The target is L-rhamnose mutarotase from Pseudomonadota.

Target sequence: MPRRYYALDLRDDDAAIAEYERLHQPGNVWPEIAATIHASGIEEMEIFRTGNRLVMVVQVPDDYDVPIKRQVDDPMTHAWEALMDRYQQRLPWAETGQKWVPMARIFSLAETLSAGLSGKKT

Starting nanobody, numbered sequentially like the target: EVQLVESGGGLVQAGGSLRLSCVASGITVSDHALAWYRQPPGNERDWVATIVDEKTFYADSVKGRFTVSRDNAKNTLYLQMNSLEPEDTATYYCWDMERKIWGQGTLVTVSS

Here is the predicted structure of the unmutated complex.
Amino acid sequence: MPRRYYALDLRDDDAAIAEYERLHQPGNVWPEIAATIHASGIEEMEIFRTGNRLVMVVQVPDDYDVPIKRQVDDPMTHAWEALMDRYQQRLPWAETGQKWVPMARIFSLAETLSAGLSGKKT
Amino acid sequence: EVQLVESGGGLVQAGGSLRLSCVASGITVSDHALAWYRQPPGNERDWVATIVDEKTFYADSVKGRFTVSRDNAKNTLYLQMNSLEPEDTATYYCWDMERKIWGQGTLVTVSS
């Protein structure tokens, strides 16, 4: 099941970081947001933090061909994103209108090991 | 310590208008994400509108007819409801989306 990885920053402010984390605890996330994510066919979504840097990991079905951004485009999601704007900080290389920036995989141990095995000749 | 008190509900003819008020204490309305929800008789609460940092968002069923606003001097959230329909009959609740605090609700009845 493929995973998609995204990056974003929080404002480098202890109070903003703490409030962002509180709003994402079970029972604090708006129920309409969680329901929209679930209904879109996303299998799992997790957000990780180190310092003010976030990584979001989204697990989708193998045949999932709809952009995640399009799946969550409704008025309640826009309201949630407006609230998140208080705490989030755009990455310097984000495109206009982009919050979560897709991450490219630059290394895979499995692919490296497979390529090494394929290249070996007796 | 946070309290939200709704008022302004009542009986109104279809096509009429009504303004609901939600007076807040223990918070500053301009600093919070605030919402209106409504609960039709015998049904679950439905989202109506949200205001965050002067941006407003509406459910499709009320867009163009309802307007959410604030009066910061009175620490009050408003819901202006125009072109009311019988389907708008519900108890309307003010909700602090960040602190998870409900008001007591105010009943709106729209007669056909």

Every structure and binding outcome here is computed; none comes from experiment.

What happens if the starting nanobody, our first template, receives Y58R and R99P? Y58 in CDR2 grazes target P75, and R99 in CDR3 lies near the like-charged target R22. The design is predicted to bind worse, with no reliable pose. Proline may constrain the loop badly, but either edit could be responsible.

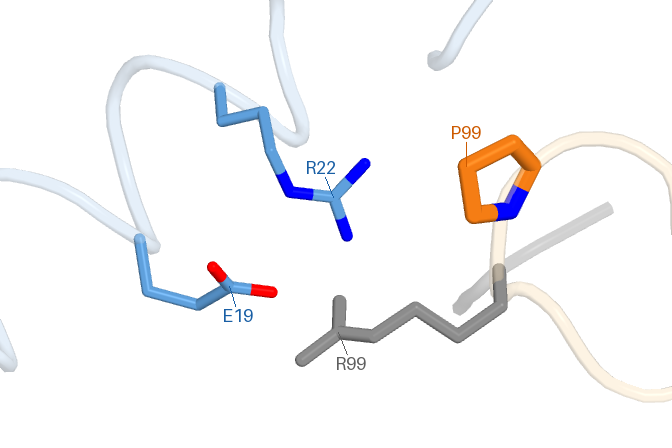
R99P, laid onto the earlier pose near target E19 and R22, with the old side chain gray, the new one orange and target residues blue. These views use one predicted model apiece and draw its polar contacts as dashes; the discussion ignores those that don't recur across predictions.

How does Y58R fare with V52M? V52 in CDR2 rests against A82 and L83 on a target helix. The predicted loss is large, and the binder cannot be placed with confidence. Methionine may be too long here, though arginine at 58 is common to both losses.

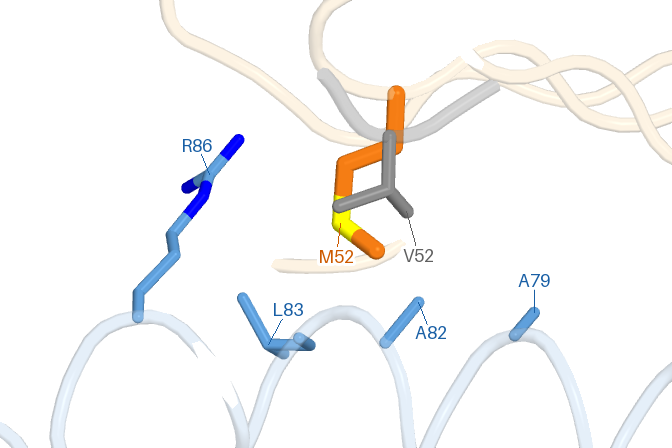
V52M beside target A79, A82, L83 and R86.

What about D53Y with Y58T? D53 in CDR2 forms a salt bridge with target R86, while Y58 only brushes target P75. This is a predicted loss, with no dependable pose. The ring at 53 may fit poorly, but the edits cannot be separated.

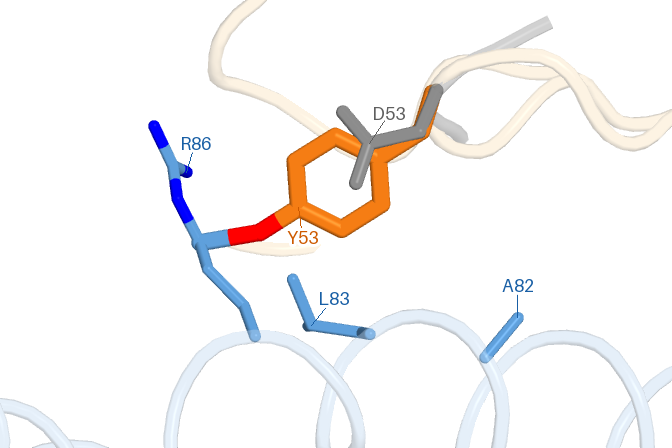
D53Y with target A82, L83 and R86.

What do K55S and K100P do? K55 in CDR2 makes a salt bridge with target D85, and K100 in CDR3 lies against target N28. The design is predicted to bind better and becomes the template. S55 has no lasting target contact, and P100 just skims the target loop at G27 and N28. These contacts do not explain the gain, though proline might steady CDR3.

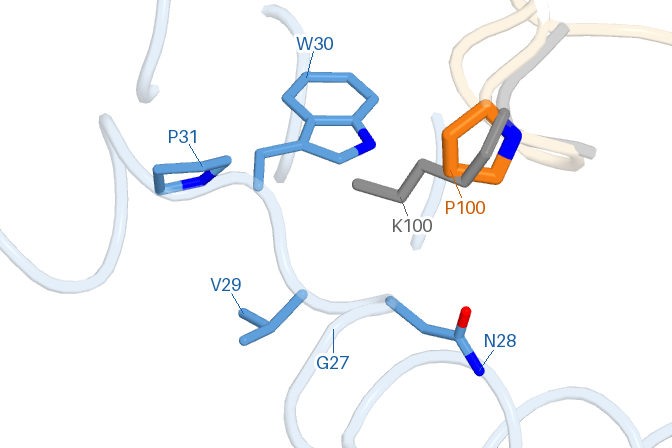
K100P beside the target stretch from G27 to P31.

How does this template respond to E98F and R99H? E98 in CDR3 sits near like-charged target E19, but bridges to target R86, packs against target L83 and hydrogen-bonds through its backbone to target R22. R99 now bridges to target E19 and leans on target R22. A large predicted loss follows, with no trustworthy pose. Removing both charged partners is a plausible cause.

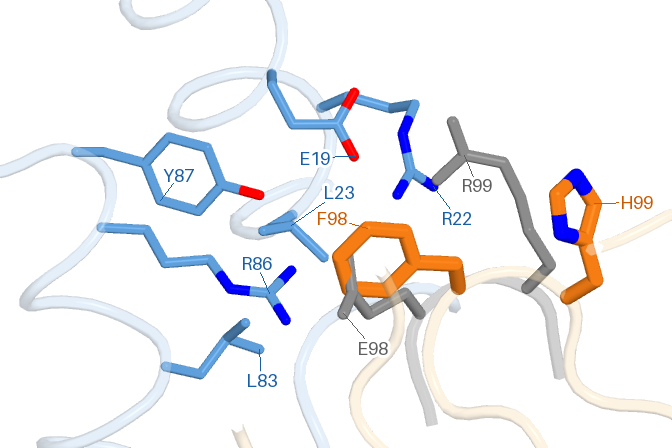
E98F and R99H, laid onto the earlier pose near target E19, R22, L83 and R86.

What comes of D53E and F57Y? D53 pairs with target R86, and F57 in CDR2 covers target H78, A79 and A82. Binding is predicted to be much worse, and the pose is uncertain. Both edits are chemically conservative, but a longer acid or an added hydroxyl may not fit against this helix.

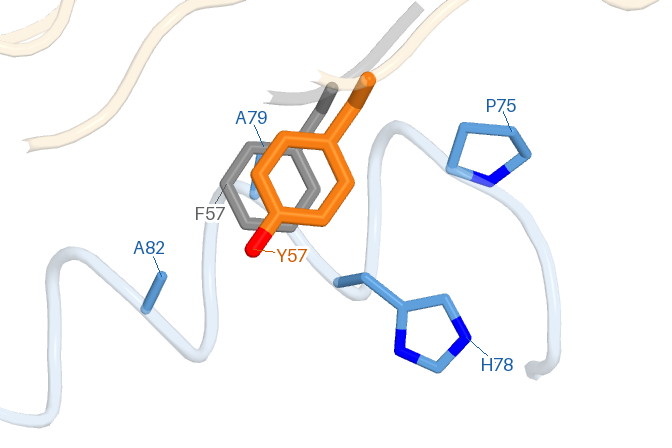
F57Y with target P75, H78, A79 and A82.

Suppose the edits are E98P and R99F? The old residues pair with target R86 and E19, respectively. The result is a large predicted loss without a settled pose. Neither replacement can form a salt bridge, and proline may also distort the backbone that meets target R22.

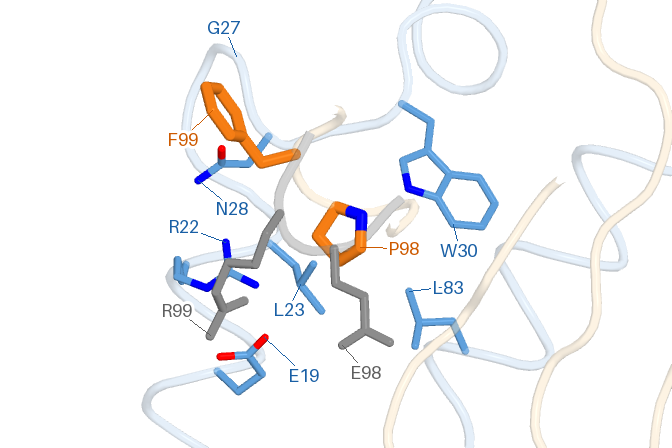
E98P and R99F with target residues including E19, R22, L23 and L83.

Where do D53R and R99G lead? D53 bridges to target R86, and R99 to target E19. The design is predicted to bind worse and has no convincing placement. Arginine at 53 would face a like charge, while glycine strips away the side chain at 99; either could hurt.

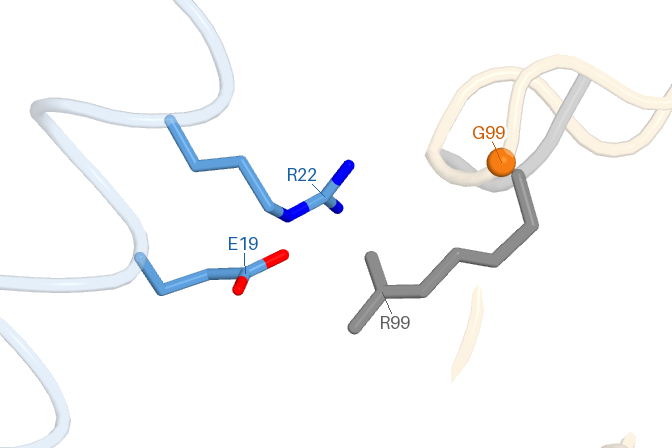
R99G near target E19 and R22.

What is the effect of D53M with Y58S? Again D53 is paired with target R86, and Y58 is at the fringe by target P75. Predicted binding is essentially unchanged, so the template stays. M53 lightly touches target A82 and R86, and S58 still grazes target P75. The salt bridge at 53 therefore looks dispensable, and its removal alone is a poor explanation for the earlier losses.

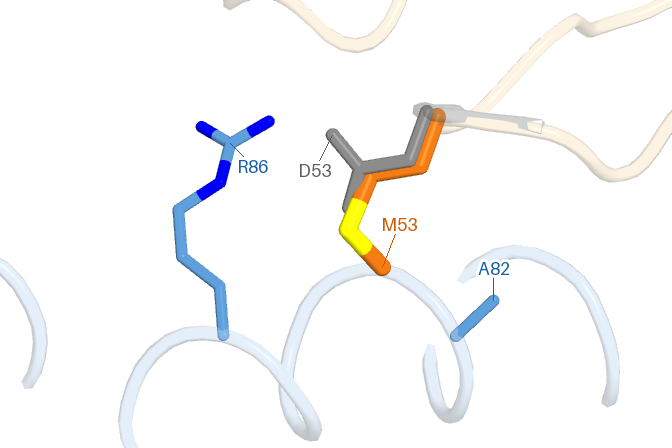
D53M beside target A82 and R86.

How do M97W and P100S fare? M97 in CDR3 nestles against target W30 and M76, with a backbone hydrogen bond to that tryptophan; P100 skims target G27 and N28. The predicted loss is large, and no reliable pose emerges. A rigid, bulky ring may not fit where flexible methionine does, although losing the proline could contribute.

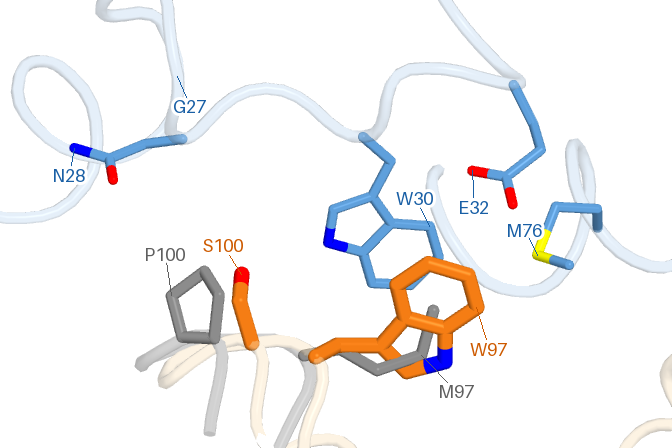
M97W and P100S with target G27, N28, W30, E32 and M76.

What follows from F57P and R99Y? F57 lies across target H78, A79 and A82, and R99 contacts target E19 and R22. This design is predicted to bind far worse, its placement unresolved. It gives up both a broad aromatic surface and a charge pair, and either may matter.

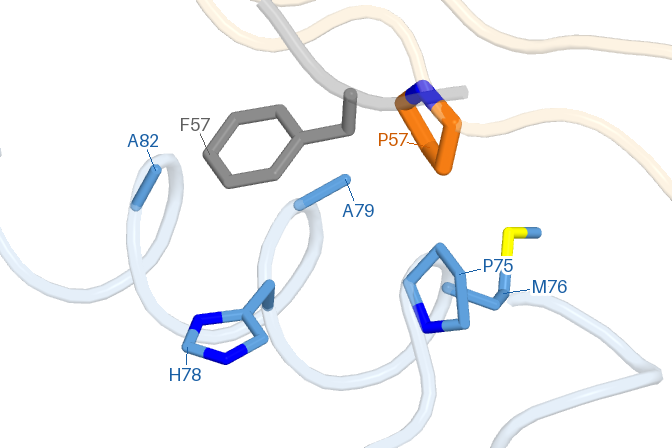
F57P with target P75, M76, H78, A79 and A82.

What about T50L and V52L, both in CDR2? T50 meets target A79, and V52 meets target A82 and L83. Here there is a predicted gain, and the design becomes the template. L50 reaches target W30 as well as A79, while L52 keeps valine's partners. Binder A33, F57 and M97 lose contact with target L83, A82 and M76, respectively. The leucines probably fill this nonpolar patch better, though neither can be credited alone.

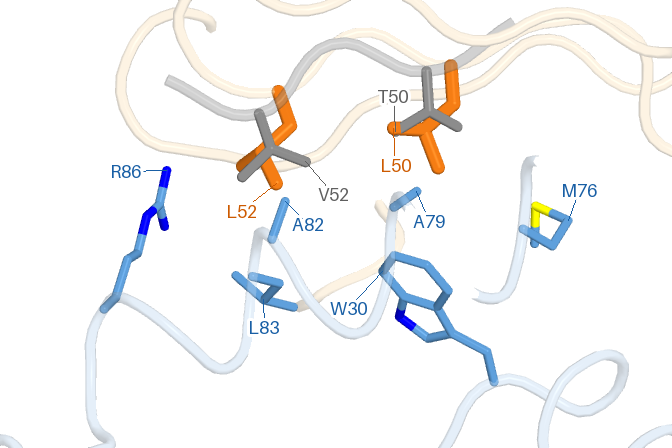
T50L and V52L with target W30, M76, A79, A82, L83 and R86.

What happens with L50T and M97R? L50 touches target W30 and A79, and M97 packs against and hydrogen-bonds to target W30. The design suffers a large predicted loss and lacks a credible pose. Threonine served at 50 in earlier templates, so suspicion falls more on placing a charge in the nonpolar surroundings of 97.

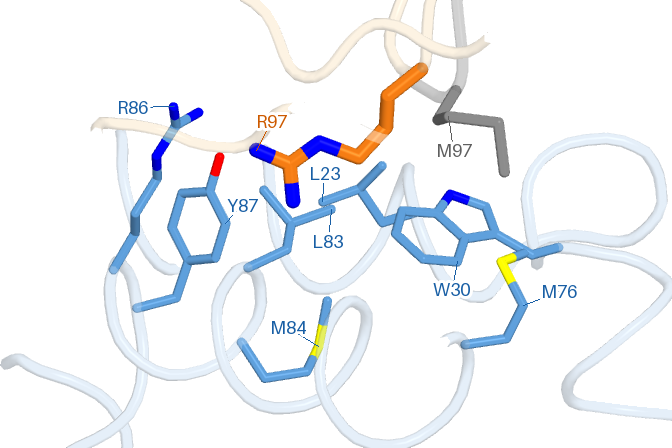
M97R, laid onto the earlier pose among target residues including L23, W30, M76 and L83.

How does the template take L52N and E98D? L52 sits against target A82 and L83, while E98 contacts target R22, L83 and R86. Predicted binding is far worse, with the pose in doubt. Asparagine puts a polar group on a greasy patch, and aspartate, though still negative, may be too short to do glutamate's job.

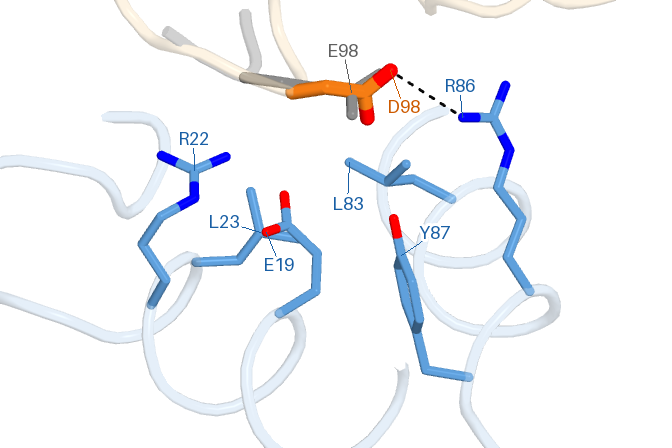
E98D with target residues including E19, R22, L83 and R86.

What do L50V and L52P bring? L50 contacts target W30 and A79, and L52 contacts target A82 and L83. They bring a predicted loss. V50 meets target M76 and A79, while P52 meets target A79 and A82 and makes a backbone hydrogen bond to target R86. Binder A33 regains target L83, but D53 loses its salt bridge. The smaller side chains may fill the patch less well, having given up target W30 and L83.

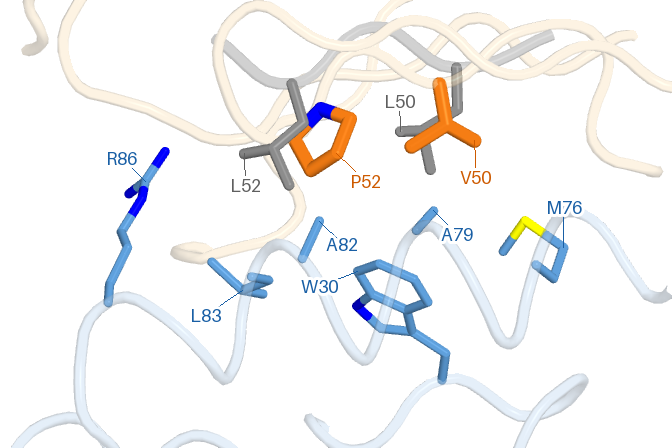
L50V and L52P with target W30, M76, A79, A82, L83 and R86.

And L52G with P100Y? L52 covers target A82 and L83, and P100 lightly meets target G27 and N28. The design is predicted to bind much worse, and no pose is secure. Glycine would leave a hollow against the helix, while tyrosine might crowd or loosen CDR3.

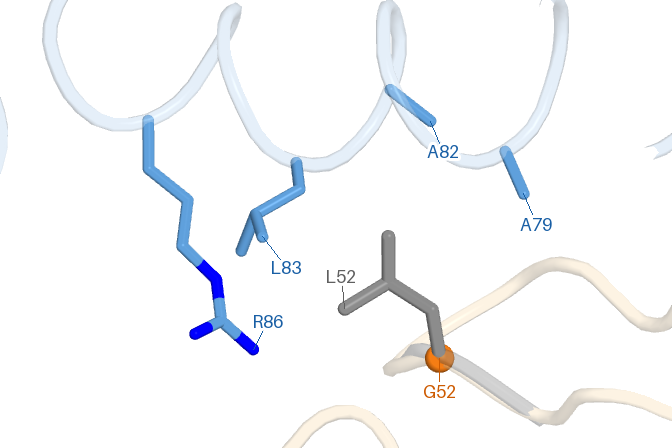
L52G, laid onto the earlier pose by target A79, A82, L83 and R86.

What results from L50I and Y58D? L50 rests on target W30 and A79, and Y58 brushes target P75. A predicted gain makes this design the template. I50 trades target W30 for M76 while keeping A79, binder M97 recovers its contact with target M76, and D58 still only grazes target P75. Isoleucine's shape may let 50 and 97 pack together better, but the aspartate could also contribute.

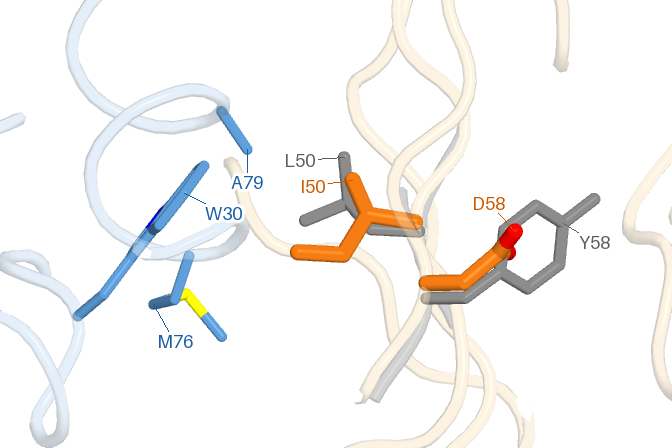
L50I and Y58D with target W30, M76 and A79.

How do E98W and P100N fare? E98 now packs against target L23 and L83 while holding target R22 and R86; P100 skims target G27 and N28. The outcome is a large predicted loss. W98 makes only glancing contact with target R22, L23 and R86, and N100 hydrogen-bonds to the backbone of target G27. That bond seems poor compensation for what glutamate supplied.

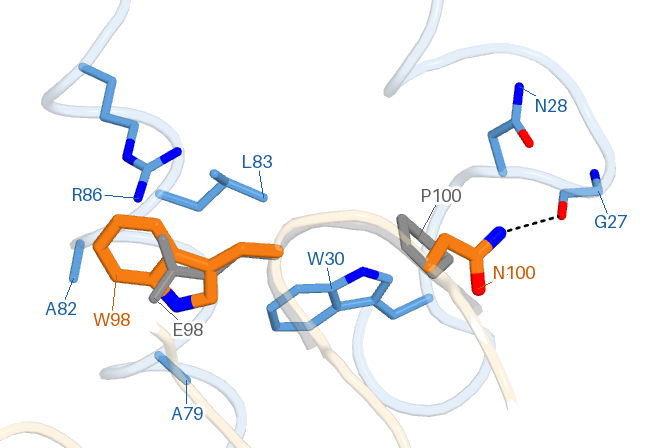
E98W and P100N, with the old binder laid onto the new pose near target residues including G27, N28, L83 and R86.

The best design carries T50I, V52L, K55S, Y58D and K100P. It is predicted to bind far better than the starting nanobody, with moderate confidence in the modelled interface.

Final sequence: EVQLVESGGGLVQAGGSLRLSCVASGITVSDHALAWYRQPPGNERDWVAIILDESTFDADSVKGRFTVSRDNAKNTLYLQMNSLEPEDTATYYCWDMERPIWGQGTLVTVSS

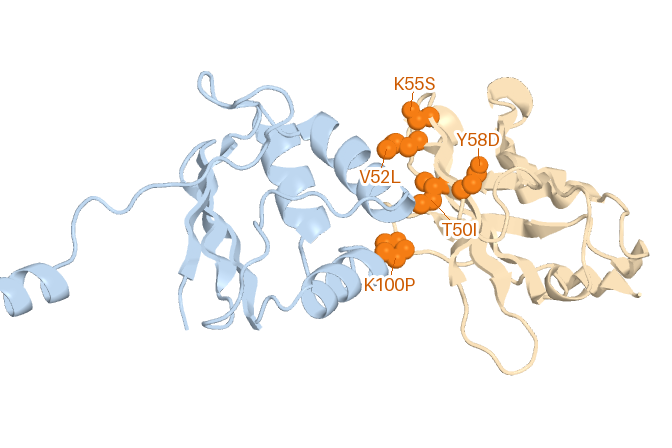
The final complex, with the target pale blue, the binder pale orange and side chains that differ from the start as orange spheres.

So what does this target want? The predictions favor nonpolar cover for its helix from P75 to L83: isoleucine at binder position 50, leucine at 52 and phenylalanine at 57, with framework W47 against target P75 and M76. In CDR3 they favor methionine at 97 against target W30 and M76, glutamate at 98 facing target R86, and arginine at 99 facing target E19. Binder D31 and Y37, never varied, add hydrogen bonds to target R86 and E32.

There appears to be more freedom at the edges, where the salt bridges from 53 and 55 can go, 58 accepts serine or aspartate, and proline suits 100. The predictions argue against very small or polar residues at 52, a bulky ring or a charge at 97, and replacing F57, E98 or R99. Because every design changes two residues at once, these preferences are inferences from recurring patterns.